The target is a winged helix-turn-helix domain-containing protein from Methanosarcinaceae: MPENMNMPENMNLKIGEAAGVLYHRLEEGECSLNQVKTHLSANGFDSQMALMSIGWLAREDKISLDKKSNRWYVRLK

The starting binder is an antibody Fv: VH: EVQLVQSGAEVKKPGSSVKVSCKASGGTFRSSKISWVRQAPGQGLEWMGGILAINDNTNYAQKFQGRVTITADESTSTAYMELSSLRSEDTAVYYCARRPWFIFFKERPFYSWGQGTLVTVSS VL: NFMLTQPHSVSESPGKTVTISCTRSSGSIGGGFVYWYQQRPGSAPTTVIYRNKDRASGVPDRFSGSIDSSSNSASLTISGLKTEDEADYYCQSSDSATGYKVFGGGTKLTVL

The predicted pose of the binder on its target:
Amino acid sequence: MPENMNMPENMNLKIGEAAGVLYHRLEEGECSLNQVKTHLSANGFDSQMALMSIGWLAREDKISLDKKSNRWYVRLK
Amino acid sequence: EVQLVQSGAEVKKPGSSVKVSCKASGGTFRSSKISWVRQAPGQGLEWMGGILAINDNTNYAQKFQGRVTITADESTSTAYMELSSLRSEDTAVYYCARRPWFIFFKERPFYSWGQGTLVTVSS
Amino acid sequence: NFMLTQPHSVSESPGKTVTISCTRSSGSIGGGFVYWYQQRPGSAPTTVIYRNKDRASGVPDRFSGSIDSSSNSASLTISGLKTEDEADYYCQSSDSATGYKVFGGGTKLTVL
């Protein structure tokens, strides 16, 4: 296939992939919101995608969100 | 049900390299994190590194950095671990292990280990 | 970096209860998840407990996991001990800063 083929971006698939990357990171321990953004950025997902991935996992009831010392933290249930 | 089948035992000389394969069957390889763990004779488990199949991002234990290369081939659902500059203390059983996450709502986590691959390093 | 310390061996009679400890040397035990693996002689490991206390599929409910922040440790408890439970048991956690997986040294369980 040509390397530069113009394909429509499948945002739903990309959000699901980001959620998977986040899930695997959370298996190592809880993350602050900044740690989530940093990890997802290192794996090729921007800050908006990082936030949407949290929403994906929250909808699947796989995480809890807690506020500690004015910071949000994400943890696997 | 996902199974991990590893390549067969190998006998290697010091200074050479070994590449062990780990083929996943019946599962969604792309959503997996594949880890490599070794066990020297009579010893405990030692983590070597792992790979996210989705984007090939790797993480290597500091002890093996520079000697280990972990790769994945989505088209064959196979992960590989290559260890170079072999020494006698690298004699061990090498295991792959899978930690899943699926992008579909209803997937259950199914943690699986390969059967192990004995690598013997001797002159 | 941290270490996970397990007793080298434990033994107990069939029908009794045994507890295997896993003590974290630095950082909080609750800062990462603890996994437990069973390895019978000559076999690959299998996962018994994931994320501190959840049993893997097919694991009997007589296996349980817990953590204790005051002693900075995790525990695997096996009640109603059976001869088939004789195996090596490993705890494992992750260093959240590096993502490195750290295994305990392993505990040989003997069922007399």

The site spans the target's helical stretches G16–E28 and W56–E60, with nearby residues including E30, N43, K62 and R75–K77. At the start, VH W101 lies against A19, G20, Y23 and H24, while VL F33 covers E27 and L76.

Binder residues are labelled VH or VL, and unlabelled residues belong to the target. Numbering is sequential along each chain. All structures and binding outcomes here are computed, not measured. Each design edits the parent, the best design so far.

## Design 1

Problem: What follows from VH I54K/W101F with VL S96K?

Solution: Predicted binding is weaker. In the parent, VH I54 touches E17, VH W101 covers the helix around G20, and VL S96 makes a backbone hydrogen bond to R25. A smaller ring may cover less helix, but the new complex is too uncertain to assign a cause.

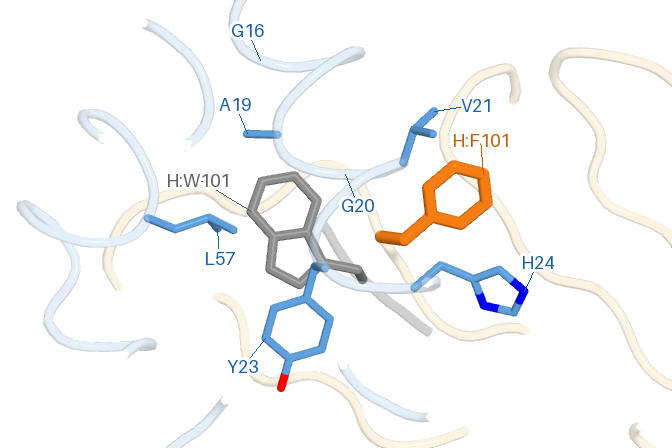
VH W101F, old side chain gray and new orange, with target residues including G20, Y23 and H24 in blue. Each close-up shows one of several predicted models, with close polar atoms joined by dashes; the text goes by what most predictions agree on, which may be fewer bonds.

## Design 2

Problem: How does VH K33N with VL G31I/S94H fare?

Solution: Predicted binding is about the same, so the parent stays. Asparagine cannot reproduce the salt bridge from VH K33 to E28, but without a reliable pose, any compensation is unknown.

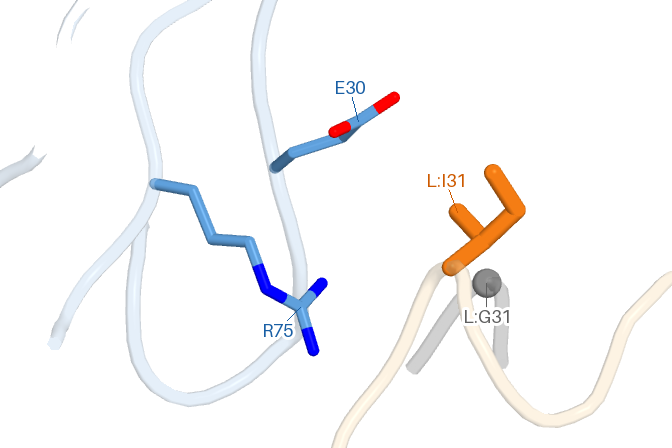
VL G31I with target E30 and R75.

## Design 3

Problem: What do VH S32D/F102K and VL S94A do together?

Solution: Predicted binding is stronger, and this becomes the parent. VH F102 had no stable contact, whereas the lysine makes a backbone hydrogen bond to K62. VH D32 still grazes H24, and VL A94 still rests on E28. The new bond may help, though no edit is isolated.

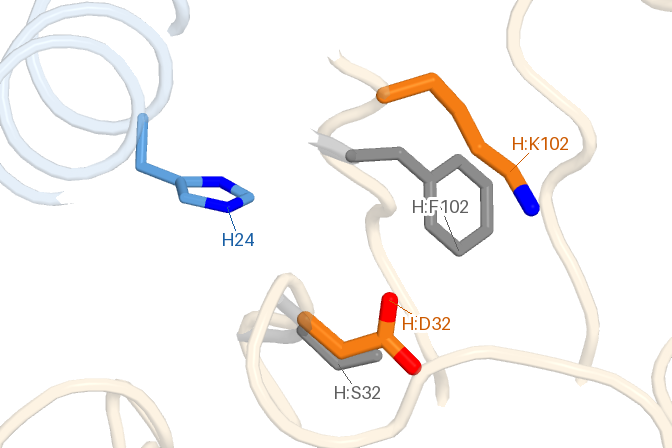
VH S32D/F102K with target H24.

## Design 4

Problem: How does VH I54T/I103L with VL Y35L compare?

Solution: Predicted binding weakens. The smaller VH T54 keeps E17 but loses G20, VH L103 retains W56, and VL L35 gives up a light contact with E27. The hydrogen bond from VL R51 to Y23 also disappears. These losses may outweigh new packing on E60 and K62.

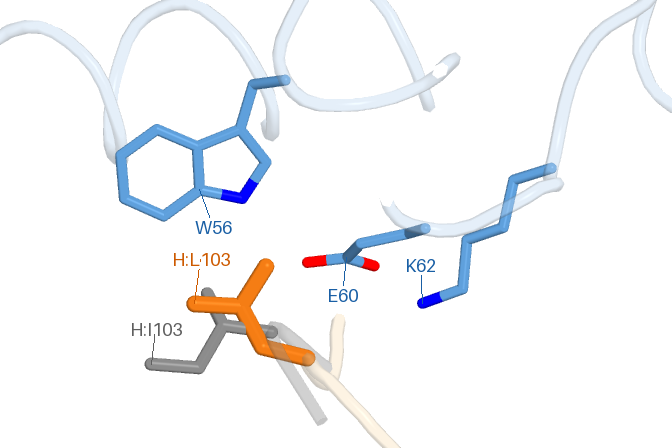
VH I103L with target W56, E60 and K62.

## Design 5

Problem: What happens with VH I54Y/W101Y and VL A94R?

Solution: Predicted binding is far weaker. The edits replace VH packing on E17, G20 and their neighbours, and put a long side chain where VL A94 met E28. Poor fit is plausible, but no dependable pose shows it.

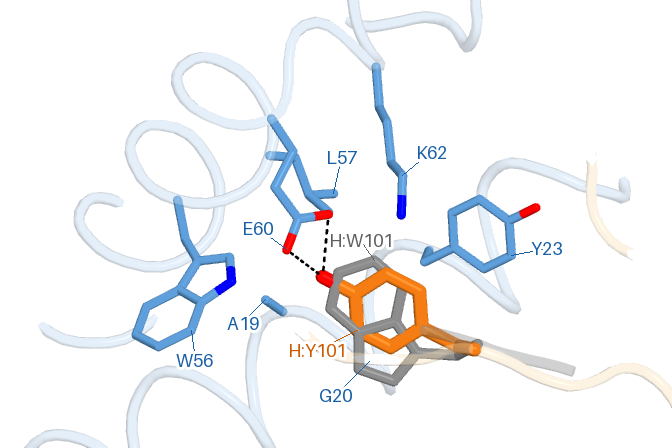
VH W101Y with target residues including G20, Y23 and L57.

## Design 6

Problem: What is the effect of VH I54E/K102D/P109Y?

Solution: Predicted binding becomes much weaker. VH I54 lay against E17, so glutamate there could be repelled. VH K102, which bonded to K62, also turns acidic, while VH P109 had no lasting contact. The pose is unresolved, leaving repulsion a conjecture.

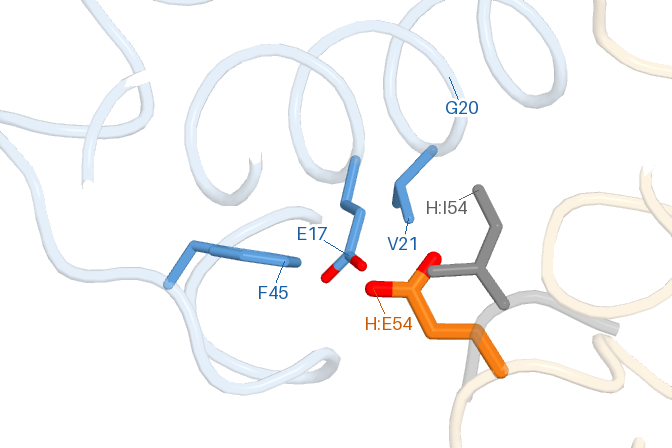
VH I54E with target E17, G20, V21 and F45.

## Design 7

Problem: What does VL G31R do alone?

Solution: Predicted binding is far stronger, and the edit is carried forward. Glycine only skimmed E28–E30. Arginine lies against E30, and their backbones hydrogen-bond. The backbone of VL F33 also pairs with that of E28. The gain probably reflects closer seating of this loop, with a positive side chain suiting the acidic surroundings.

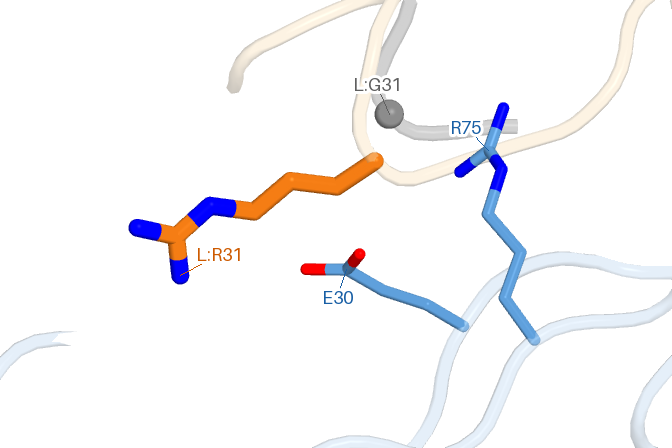
VL G31R with target E30 and R75.

## Design 8

Problem: How does VL F33N fare?

Solution: Predicted binding is weaker. The ring covered E27, G29, R75 and L76. Asparagine adds hydrogen bonds to the L26 and E27 backbones but leaves R75 and L76. Polar groups must shed water to bond, so the new bonds may not repay the lost packing.

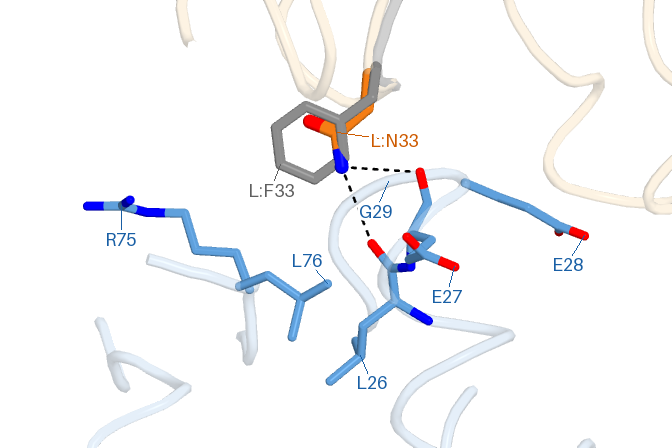
VL F33N with target L26–G29, R75 and L76.

## Design 9

Problem: What if VH S31N accompanies VL G32A/F33N?

Solution: Predicted binding is essentially unchanged. VH N31 keeps the backbone bond to H24, VL A32 remains peripheral, and VL N33 again trades packing for hydrogen bonds. A new salt bridge from VL K101 to E28 may offset that trade.

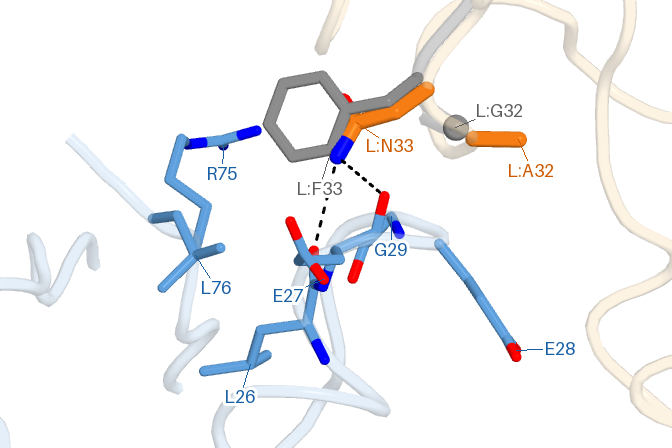
VL G32A/F33N with target L26–G29, R75 and L76.

## Design 10

Problem: What results from VL F33N/D54K/S96L?

Solution: Predicted binding holds roughly level. VL N33 again loses R75 and L76. VL K54 now brushes K77, and VL L96 rests on E28, whereas serine grazed R25. Either companion edit might compensate for the missing ring.

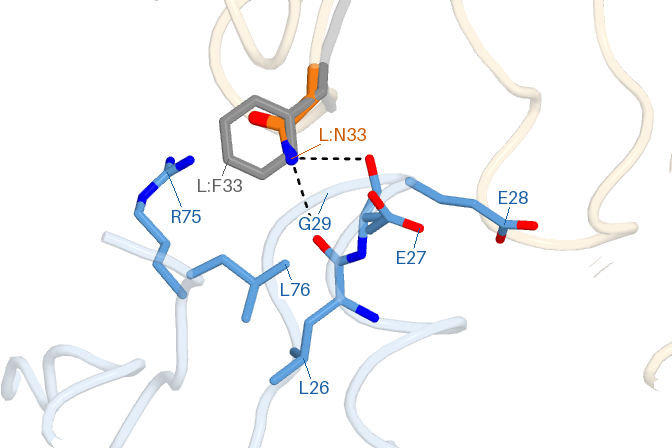
VL F33N with target L26–G29, R75 and L76.

## Design 11

Problem: What does VL G32A do by itself?

Solution: It weakens predicted binding. Alanine still grazes E28 and G29 but loses a faint contact with R75, while VL K101 gains a salt bridge to E28. These contacts explain little; glycine may permit a backbone shape that alanine resists.

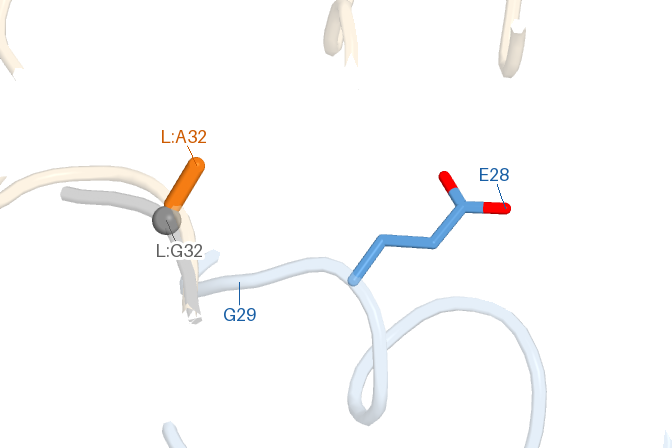
VL G32A with target E28 and G29.

## Design 12

Problem: How does VL G32S compare with the parent?

Solution: Predicted binding is weaker. Serine also loses the touch on R75 and adds no hydrogen bond. Farther away, VH I54 leaves G20 and V21, suggesting that a side chain here shifts how the Fv sits.

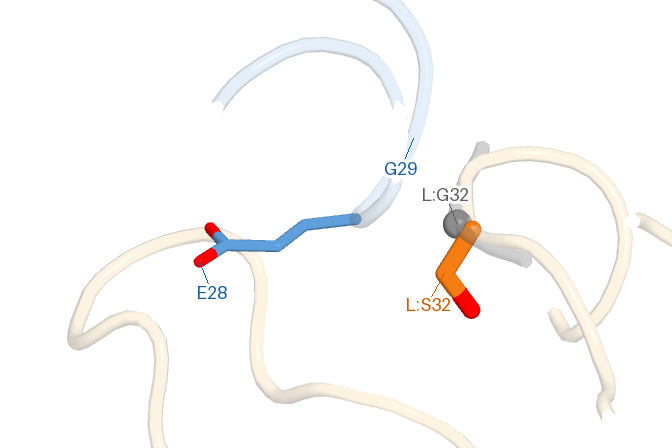
VL G32S with target E28 and G29.

## Design 13

Problem: What follows from VH R99I?

Solution: The result is weaker predicted binding. Arginine lightly touched H24 and E27, whereas isoleucine packs against H24 alone. VH F104 loses packing on E60, and VH F105 its backbone bond to K62. A positive charge near E27 may help position this loop.

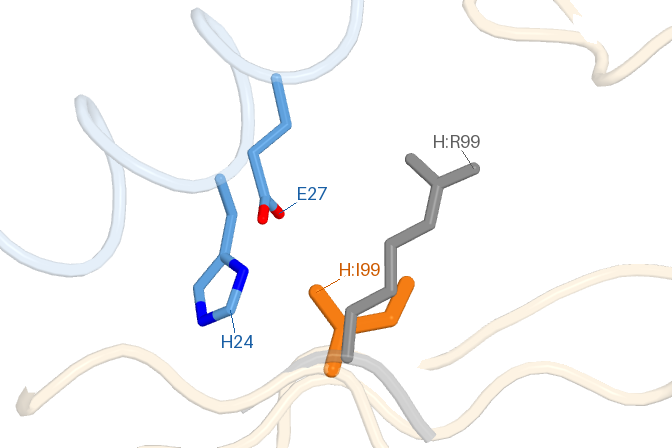
VH R99I with target H24 and E27.

## Design 14

Problem: What does VH P100E/I103P/F104G do?

Solution: Predicted binding strengthens, making this the parent. VH E100 stays marginal, and VH P103 gives up W56. VH G104 loses the ring's packing but makes backbone bonds to K62 as well as E60. VH W101 now reaches W56 and hydrogen-bonds to E60, while VH R99 forms a salt bridge with E27. Rigid proline and flexible glycine may reshape the loop, though credit belongs to the edits as a group.

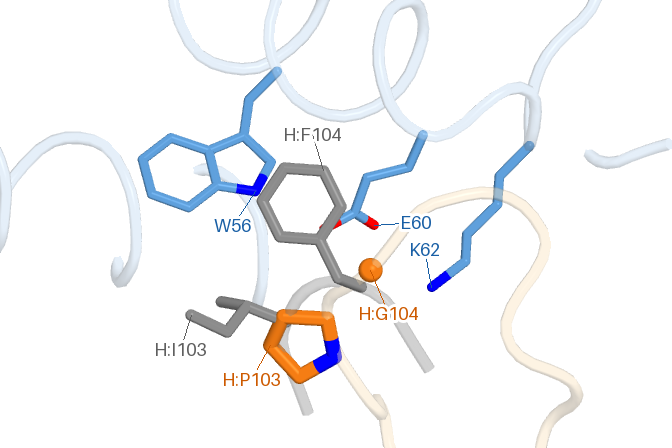
VH I103P/F104G with target W56, E60 and K62.

## Design 15

Problem: How does VH K106R fare?

Solution: Predicted binding is about the same, and lysine stays. Both residues pair backbones with E60, and both lie against D61 in a salt bridge, so either positive side chain appears to serve.

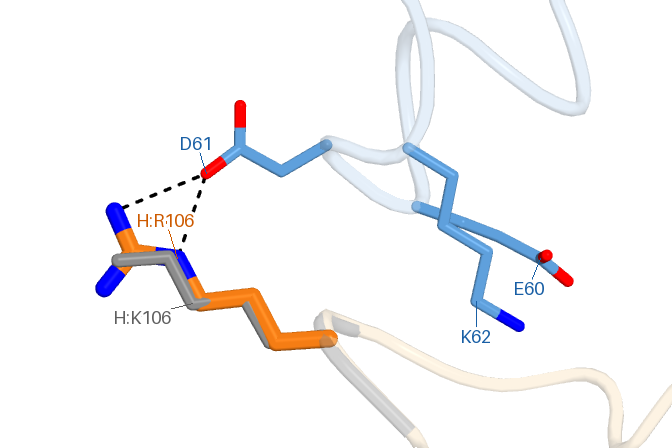
VH K106R with target E60, D61 and K62.

## Design 16

Problem: What happens with VH E100T and VL F33K/G99S?

Solution: Predicted binding is far weaker. VH T100 loses light contacts with Y23 and H24, and VH W101 leaves H24 and W56. VL K33 keeps E27 and L76 but not G29 or R75. New hydrogen bonds, from VL K33 to the L76 backbone and VL S99 to E28, apparently cannot replace that packing.

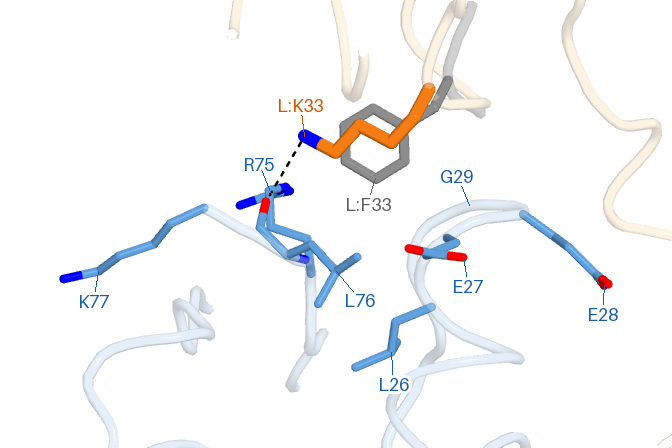
VL F33K with target residues including E27, R75 and L76.

## Design 17

Problem: What comes of VH D32S/P103L with VL G32H?

Solution: Much weaker binding is predicted. VH S32 still grazes H24 and VH L103 gains W56, but VL H32 loses glycine's backbone bond to R75. VH L52 and VH I54 both lose V21. Histidine's bulk is a plausible cause, although removing the proline may also matter.

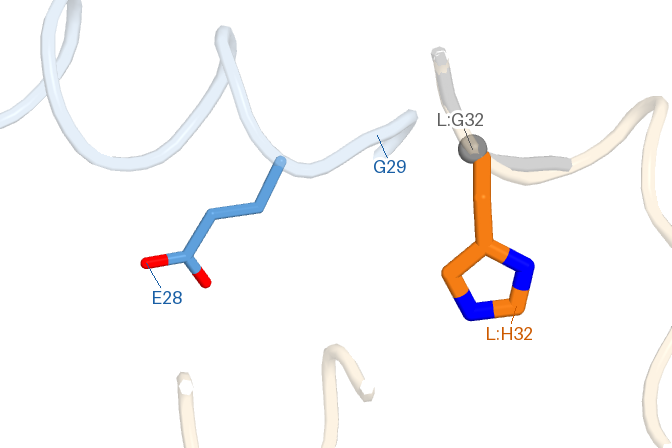
VL G32H with target E28 and G29.

## Design 18

Problem: How does VL G32S/F33N/S96L compare?

Solution: Predicted binding barely changes, and the parent stays. VL S32 loses the backbone bond to R75. VL N33 gives up L76 but hydrogen-bonds to L26, E27, E28 and R75, while VL L96 gains packing on E28 and G29. Two edits that were costly alone in an earlier parent are tolerated here, perhaps through these added contacts.

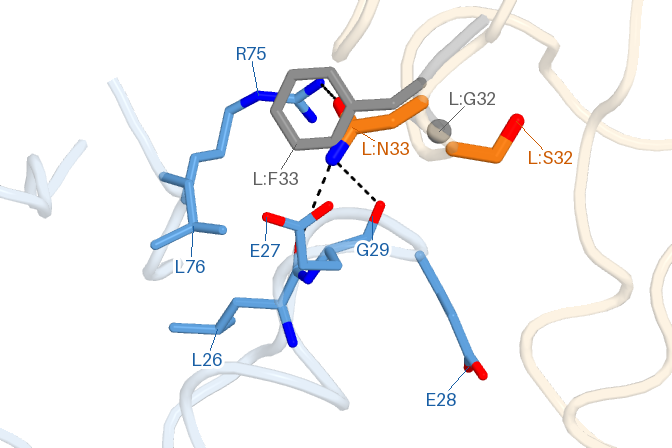
VL G32S/F33N with target L26–G29, R75 and L76.

## What the target wants

Design 14 is the overall best, with far stronger predicted binding than the start. It carries VH S32D/P100E/F102K/I103P/F104G and VL G31R/S94A: VH: EVQLVQSGAEVKKPGSSVKVSCKASGGTFRSDKISWVRQAPGQGLEWMGGILAINDNTNYAQKFQGRVTITADESTSTAYMELSSLRSEDTAVYYCARREWKPGFKERPFYSWGQGTLVTVSS VL: NFMLTQPHSVSESPGKTVTISCTRSSGSIGRGFVYWYQQRPGSAPTTVIYRNKDRASGVPDRFSGSIDSSSNSASLTISGLKTEDEADYYCQSADSATGYKVFGGGTKLTVL

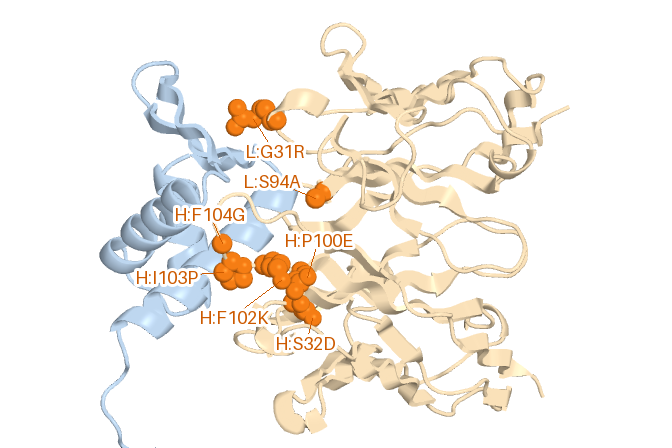
The final complex, target pale blue and binder pale orange, with side chains that differ from the start as orange spheres.

The predictions favor hydrophobic cover on the helix around G20: the large ring of VH W101, which also reaches W56 and L57, and the aliphatic VH L52 and VH I54. Around that core, they favor positive side chains beside the target's acids, with VH R30 at E17, VH R99 at E27, lysine or arginine at VH 106 beside D61, and VL R31 at E30. VL G31R is the clearest single gain.

Close backbone contact is favored too. VH K102 and VH G104 bond to the E60–K62 stretch, while glycine at VL 32 sits beside R75 and the aromatic VL F33 covers R75 and L76.

The predictions disfavor adding a side chain at VL 32 or replacing the VL F33 ring without compensating edits, and they disfavor isoleucine at VH 99. Every design replacing VH I54 or VH W101 also has weaker predicted binding, though those edits always come with others.